Student: A phenylalanine sits on a helix of our target, a DUF1491 family protein from Hyphomicrobiales, with charged residues nearby. How does this antibody Fv meet it?

Target: MRLKAGIFVSALTRRVFGDGGMAVVEKHGSEEAGAIFVRIRHRDGTESLAAPAPQTAFDIDHPDGRLFELRRSRVPESEISEILAREVRFDLDIWVVEIETDSPETYLDFSEN

Starting Fv: VH: QVQLQESGPGLVKPSETLSLTCTVSGFSISSGLWHWVRQAPGKGLEWLGVISHLGVSDYNTPFTSRLTISVDTSKNQFSLKLSSVTAADTAVYYCARENNGAFDHWGQGTLVTVSS VL: EIVLTQSPDFQSVTPKEKVTITCRASQSVNSNLHWYQQKPDQSPKLLIKHATESASGIPSRFSGSGSGTDFTLTINSLEAEDAATYYCQQYRGGTFTFGQGTKLEIK

Modelled complex:
Amino acid sequence: MRLKAGIFVSALTRRVFGDGGMAVVEKHGSEEAGAIFVRIRHRDGTESLAAPAPQTAFDIDHPDGRLFELRRSRVPESEISEILAREVRFDLDIWVVEIETDSPETYLDFSEN
Amino acid sequence: QVQLQESGPGLVKPSETLSLTCTVSGFSISSGLWHWVRQAPGKGLEWLGVISHLGVSDYNTPFTSRLTISVDTSKNQFSLKLSSVTAADTAVYYCARENNGAFDHWGQGTLVTVSS
Amino acid sequence: EIVLTQSPDFQSVTPKEKVTITCRASQSVNSNLHWYQQKPDQSPKLLIKHATESASGIPSRFSGSGSGTDFTLTINSLEAEDAATYYCQQYRGGTFTFGQGTKLEIK
């Protein structure tokens, strides 16, 4: 059973805040099933983007959790903003969450290659 | 295994409407953006337009007045209608899945000939 | 809007040679430049995404480089099966465009 998107986002932001980082919901999505995109701010001013991993054989192997993929890693903020603006345009139900960390694997489960 | 397959009539008369459907299997249509791309015989690739599972679409500028792309999530399909066709619309039509700006899956393509 | 110009249009090549194909964009596309292989009577196949990243299952002899406006696809040690037409494609600002293609033939 997968957590509802709003609950996952709430738990994520609380974990980041509890570790002394900043977290904010940049855009609210569908509470039930909205796809979750995570904007990751790094100390050096670059950003990364975690996006949902593709729904393929991975869904069979990980039915209860959410897997992410790094769509961009340590790039200028403007590149992440362009990608997110397009995602929001095509799907108003997505969530955009901003977290501050240099170690996103602490908070998110990433798919392998 | 993800597969895309185009279907529809291979011959269309001038001034009529070209209509194609792409059937997606192995992937939910909600897990990507879905495109139509065409290739006239002996020519390069030309992007036509894109649609999301929520029905939000964009069209390449020359086609905005003639092209409609639609989606049927219950059938895991998306479709193309191109009105007022001429011989210049004769091409192989591909459906394709986009992830992050790249077309990572393509249908086999279907030739549509516009001829009286 | 953004025009992609490939060079050369055509090249006849010998197996095991190193082959270089270029793609020049009329405006910066950052790293949003992708390469496809299309063999006769087949659909295009994604080779390189985001300028430098190999797509799944692509042989290591294919590599990509560049950013901004100048991009290169390299085939190290060409094989006979690599005879095909190669296209670059960009996406920026909601617009998708392709280069005109580069046809490689085996001598």

Tutor: The heavy chain gathers Leu33, Val50 and Val56 around that residue, target Phe90, while both antibody chains make polar contacts nearby. All structures and binding effects here are computed, not measured. Let's mark the antibody's residues HC for heavy chain or LC for light chain, numbered sequentially along each. Unmarked residues are the target's, and the baseline is the best design so far.

Student: HC His53 only brushes target Asp91, while HC Asp58 forms a salt bridge with Arg89 and rests against Phe90. Is HC p.His53Tyr with HC p.Asp58Glu expected to enhance or reduce affinity?

Tutor: It is expected to reduce it. The mutant has no reliable pose, so its contacts are unknown, and neither mutation can be blamed alone.

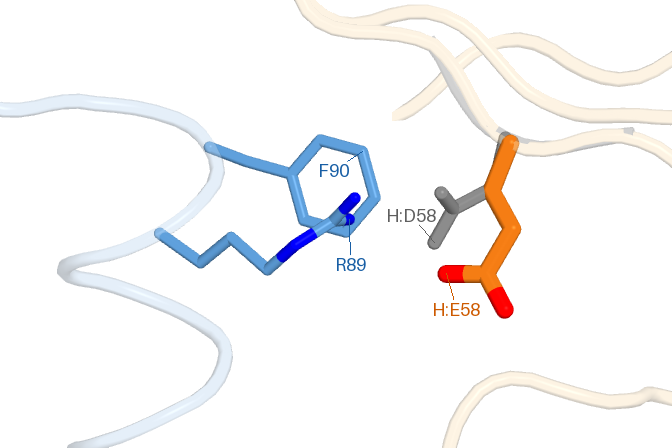
HC p.Asp58Glu is overlaid on the baseline pose, with the old side chain gray, the new one orange, and target Arg89 and Phe90 blue. Only one of the repeated predictions is pictured each time, with dashes for its possible hydrogen bonds; only those that persist from model to model count as bonds in the text.

Student: HC Asn99 grazes target Glu69 and Arg71. Does HC p.Asn99Arg undermine what the baseline does well?

Tutor: No, it is predicted to keep pace, and the baseline stays. The arginine forms a salt bridge with Glu69 but approaches the positive Arg71, so attraction and repulsion may cancel.

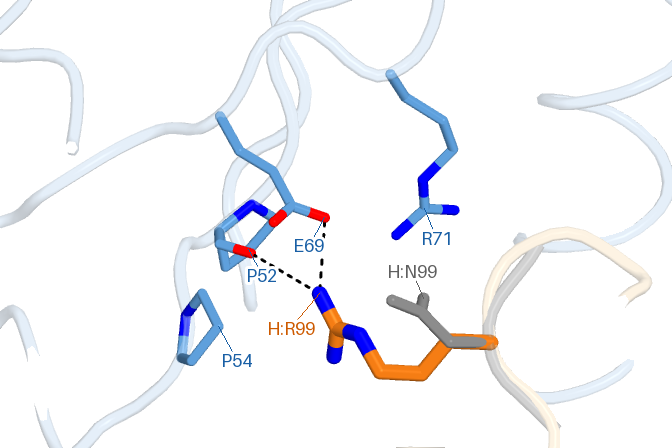
HC p.Asn99Arg is shown with target Pro52, Pro54, Glu69 and Arg71.

Student: HC Ser52 lies against target Phe90 and hydrogen-bonds to its backbone. Does the HC p.Ser52Val mutant bind more tightly?

Tutor: No, predicted binding is far weaker. No trustworthy pose emerges, but valine's side chain cannot hydrogen-bond, which may matter beside that backbone.

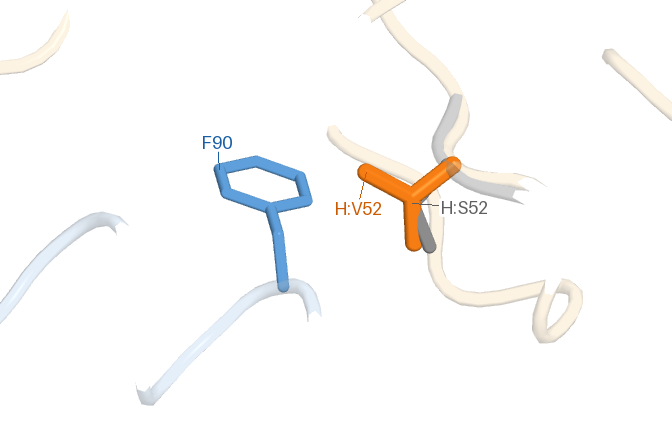
HC p.Ser52Val is overlaid on the baseline pose beside target Phe90.

Student: LC Asn32 hydrogen-bonds to target Arg72. Should LC p.Asn32Tyr raise or lower affinity?

Tutor: It is expected to lower it. The pose is uncertain, so it is only a guess that the ring is too bulky here.

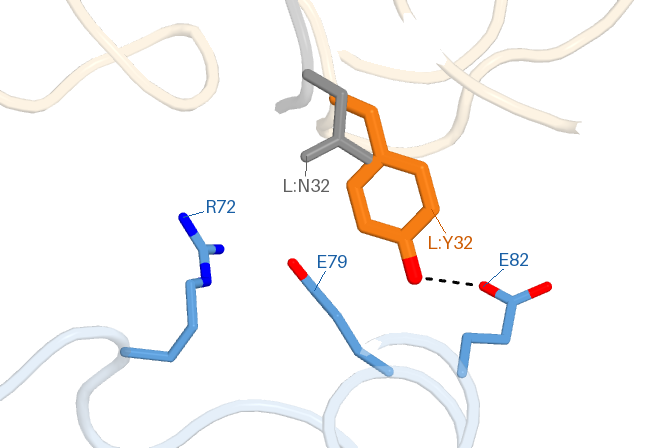
LC p.Asn32Tyr is shown with target Arg72, Glu79 and Glu82.

Student: LC Tyr91 leans on target Arg86 and hydrogen-bonds to it. Does LC p.Tyr91Gly undercut the baseline?

Tutor: No, predicted binding holds about level, and the mutation is not kept. Glycine makes no lasting contact, LC Asn30 leaves Glu79, and LC Asn32 loses its bond to Arg72. However, Arg72 gains a hydrogen bond with LC Ser31 and a salt bridge with LC Glu53, and HC Asn100 meets Ile83, which may compensate.

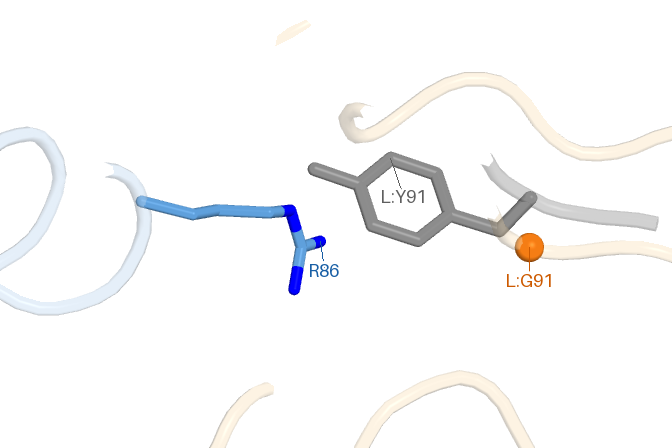
LC p.Tyr91Gly is shown with target Arg86.

Student: HC Leu54 rests against target Asp91. Does HC p.Leu54Gly tighten binding?

Tutor: No, computed binding is essentially unchanged, so the baseline stands. Glycine has no persistent contact, suggesting that a greasy leucine against a carboxylate contributes little.

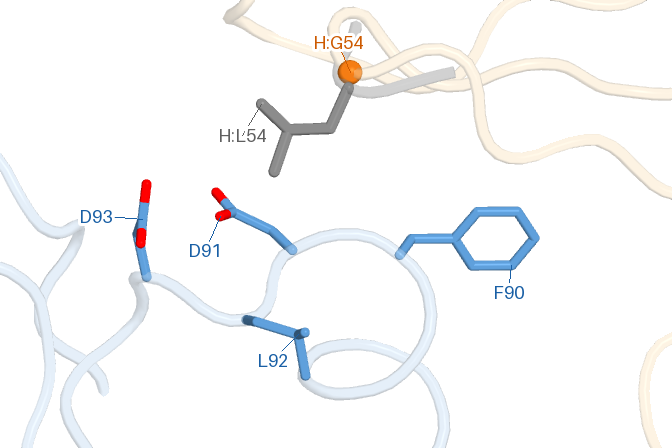
HC p.Leu54Gly is shown with target Phe90, Asp91, Leu92 and Asp93.

Student: So HC Leu54 still touches Asp91, and HC Asn100 lies against target Arg71. Is HC p.Leu54Arg with HC p.Asn100Asp expected to be enhancing or reducing?

Tutor: It is expected to be strongly enhancing, and both mutations enter the baseline. HC Arg54 lies against Asp91 and Asp93 and forms salt bridges with them. HC Asp100 stays against Arg71 and adds a salt bridge with Arg72, though LC His50 no longer packs against that arginine. Matching charges in both patches probably explains the gain, but their shares cannot be separated.

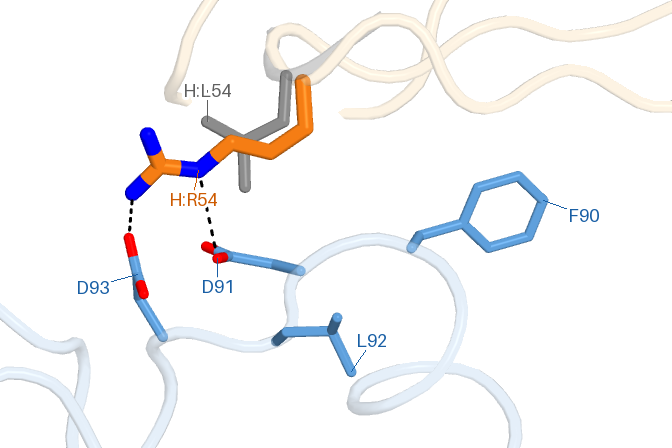
HC p.Leu54Arg is shown with target Phe90, Asp91, Leu92 and Asp93.

Student: HC Asp100 now engages Arg71 and Arg72, and LC Phe96 sits against target Arg86. Does HC p.Asp100Asn with LC p.Phe96Tyr undermine this baseline?

Tutor: Yes, the prediction is that it does. HC Asn100 touches and hydrogen-bonds to Arg71 but lacks the Arg72 salt bridge, although LC His50 gains a hydrogen bond there. LC Tyr96 hydrogen-bonds to Arg86 as LC Tyr91 stops doing so. The lost charge is a plausible cause, but the tyrosine may contribute.

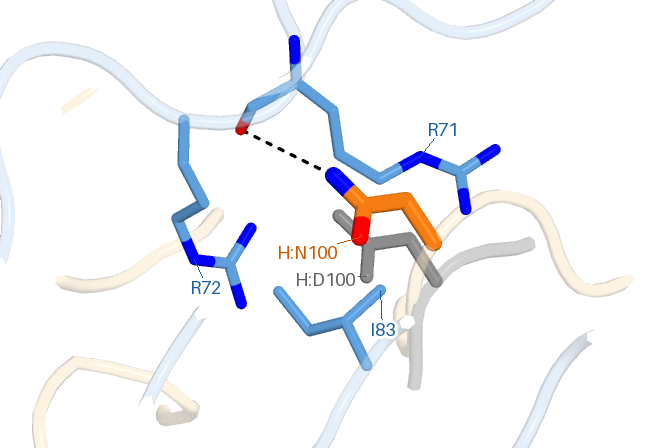
HC p.Asp100Asn is shown with target Arg71, Arg72 and Ile83.

Student: LC Asn30 touches target Glu79. Does the LC p.Asn30Tyr mutant bind more tightly?

Tutor: Yes, it is predicted to, and it becomes the baseline. The tyrosine lies along Glu79 and Glu82 and hydrogen-bonds to Ser78 and Glu82. LC Asn32 gains a hydrogen bond to Glu79, while HC Asn99 loses one to Arg71. A ring with a polar tip seems to suit this helix, covering its surface while reaching its polar groups.

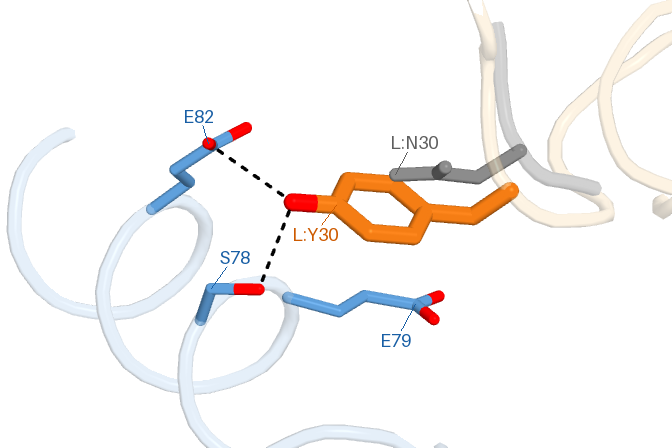
LC p.Asn30Tyr is shown with target Ser78, Glu79 and Glu82.

Student: HC Glu98 forms a salt bridge with target Arg86. Which way should HC p.Glu98Asp move affinity?

Tutor: It is expected to fall. The bridge survives and LC His50 gains a hydrogen bond to Arg72, but others vanish: LC Tyr30 to Glu82, LC Asn32 to Glu79, and LC Tyr91 to Arg86. Perhaps the shorter acid reaches its partner only by shifting the interface.

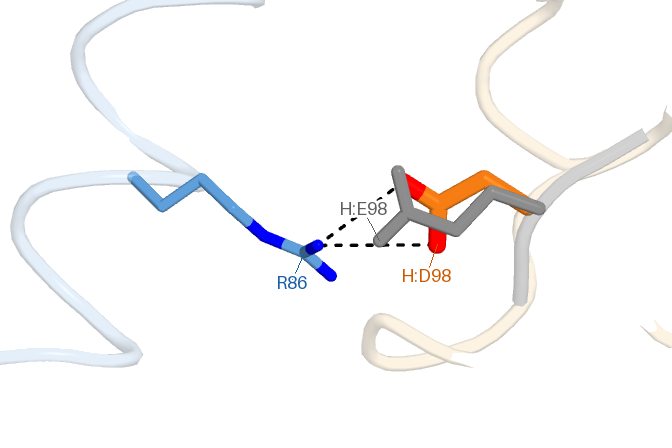
HC p.Glu98Asp is shown with target Arg86.

Student: In this baseline, HC Ser52 touches Phe90 without the backbone hydrogen bond. Does HC p.Ser52Asn undermine the fit?

Tutor: No, it is predicted to build on it, and it is carried forward. Asparagine keeps the contact and restores the backbone bond, though HC Arg54 loses its packing against Asp91 while keeping the salt bridge. The longer polar side chain probably reaches the backbone more easily, offering a bond that valine cannot.

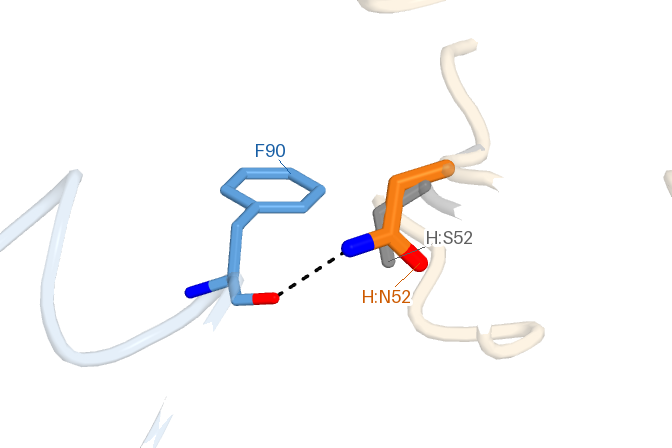
HC p.Ser52Asn is shown with target Phe90.

Student: HC Glu98 pairs with Arg86, and LC Arg92 lies against target Glu82 in a salt bridge. Does HC p.Glu98Asn with LC p.Arg92Ala give tighter binding?

Tutor: No, modelled binding is far weaker, with no dependable pose. Each mutation removes a charge that complements the helix, a likely cost, though neither is isolated.

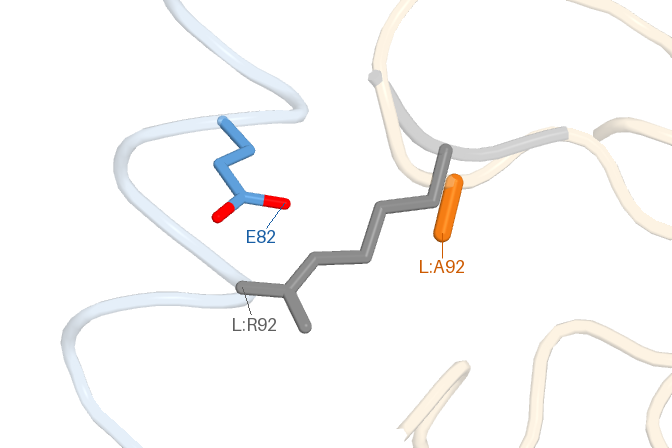
LC p.Arg92Ala is overlaid on the baseline pose beside target Glu82.

Student: With HC Asn52 in place, HC Glu98 still bridges to Arg86. Is HC p.Glu98Asp expected to enhance or reduce affinity in this setting?

Tutor: It is expected to reduce it greatly. The bridge again survives, but LC Tyr30 loses its hold on Glu82 and HC Val56 leaves Arg89. New hydrogen bonds from LC Ser31 to Glu79 and the LC Gly93 backbone to Glu82 apparently cannot compensate. Length seems to matter as well as charge.

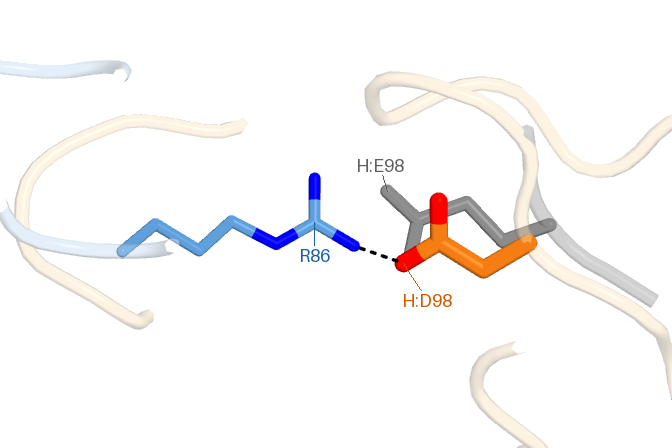
HC p.Glu98Asp is drawn beside target Arg86.

Student: HC Leu33 presses against Phe90, and LC Arg92 pairs with Glu82. Does HC p.Leu33Ile with LC p.Arg92Asn undermine the baseline?

Tutor: Yes, severely, by the prediction. Isoleucine still meets Phe90, but the asparagine hardly reaches Glu82. Arg89 loses its contact with HC Val56 and its hydrogen bond to the HC Ser57 backbone, and LC Tyr30 stops resting on Ser78. I suspect the missing salt bridge, though isoleucine's different branching could also matter.

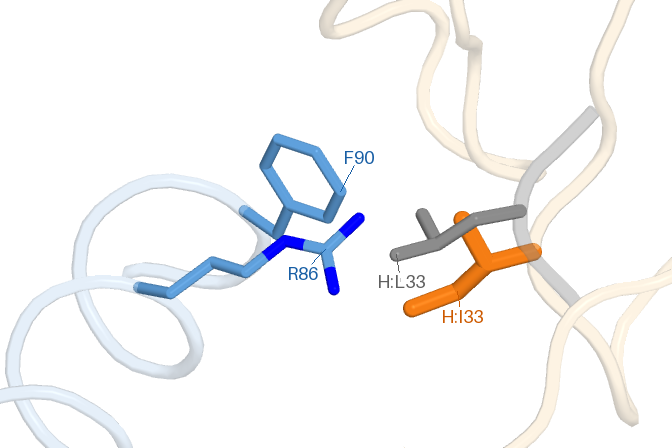
HC p.Leu33Ile is shown with target Arg86 and Phe90.

Student: HC Val50 touches Phe90, and LC Phe96 touches Arg86. Does HC p.Val50Ile with LC p.Phe96Tyr bind more tightly?

Tutor: No, predicted binding is weaker. Isoleucine stays on Phe90, while tyrosine trades packing against Arg86 for a hydrogen bond. Packing is also lost between HC Val56 and Arg89, and between LC Tyr30 and Ser78. Added bulk at either position may displace its neighbours.

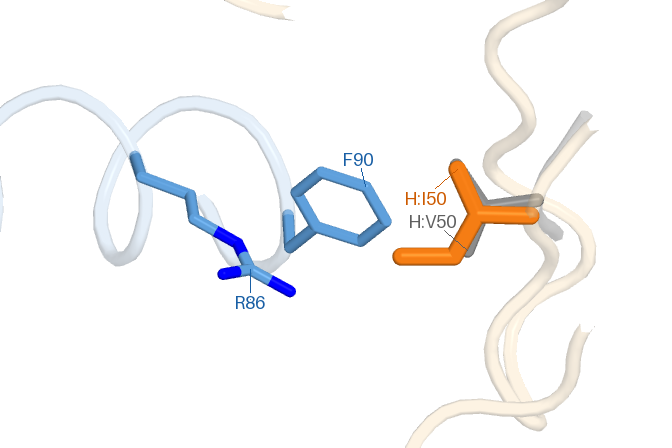
HC p.Val50Ile is shown with target Arg86 and Phe90.

Student: LC Asn32 now hydrogen-bonds to Arg72 and Glu79. Should LC p.Asn32Tyr enhance or reduce affinity on this baseline?

Tutor: A large reduction is expected. Tyrosine keeps those bonds and adds packing against Arg72, while LC Tyr30 loses packing against Ser78. These contacts don't explain so large a drop, though tyrosine fares poorly here in both settings.

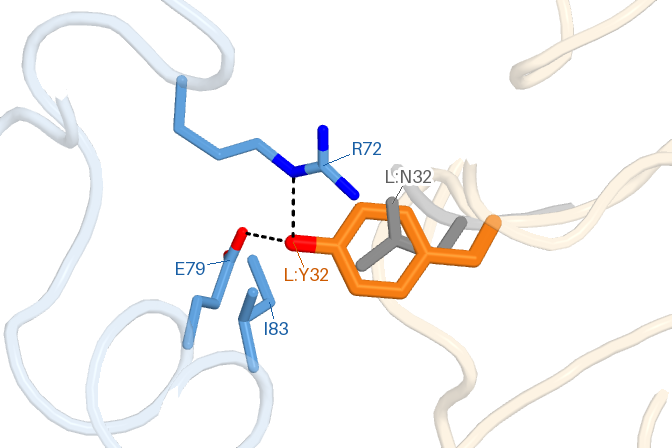
LC p.Asn32Tyr is shown with target Arg72, Glu79 and Ile83.

Student: HC Val56 rests on Arg89 and Phe90, and LC Tyr91 on Arg86. Does HC p.Val56Trp with LC p.Tyr91Trp undermine what the baseline does well?

Tutor: Yes, it is predicted to undermine it badly. Without a credible pose, I can only infer that one or both tryptophans crowd the helix.

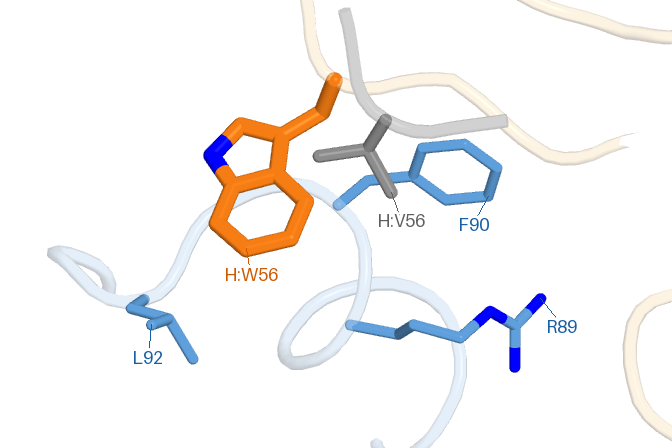
HC p.Val56Trp is shown with target Arg89, Phe90 and Leu92.

Student: Which design comes out best overall?

Tutor: The one carrying HC p.Ser52Asn, HC p.Leu54Arg, HC p.Asn100Asp and LC p.Asn30Tyr. It is predicted to bind far better than the start, and its interface is modelled with confidence.

Final Fv: VH: QVQLQESGPGLVKPSETLSLTCTVSGFSISSGLWHWVRQAPGKGLEWLGVINHRGVSDYNTPFTSRLTISVDTSKNQFSLKLSSVTAADTAVYYCARENDGAFDHWGQGTLVTVSS VL: EIVLTQSPDFQSVTPKEKVTITCRASQSVYSNLHWYQQKPDQSPKLLIKHATESASGIPSRFSGSGSGTDFTLTINSLEAEDAATYYCQQYRGGTFTFGQGTKLEIK

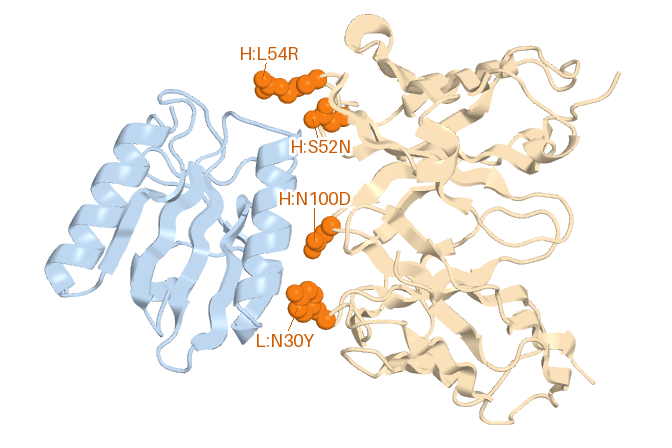
The whole final complex shows the target in pale blue and the binder in pale orange, with side chains that differ from the start as orange spheres.

Student: What does this target want from a binder?

Tutor: The predictions favor modest hydrophobic side chains around Phe90, namely HC Leu33, HC Val50 and HC Val56, with HC Asn52 bonding to its backbone. Around that core they favor opposite charges: HC Arg54 for Asp91 and Asp93, HC Asp58 for Arg89, HC Glu98 for Arg86, HC Asp100 for Arg72, and LC Arg92 for Glu82. LC Tyr30 covers the helix around Ser78, Glu79 and Glu82, and the compact LC Asn32 links Arg72 and Glu79. LC Phe96 and LC Tyr91 flank Arg86, though the latter appears dispensable in the starting design.

They argue against shortening HC Glu98, putting valine at HC position 52, or putting tyrosine at LC position 32. More tentatively, because the evidence comes from paired mutations, they disfavor neutralizing the salt-bridging residues or adding bulk around Phe90 and Arg86.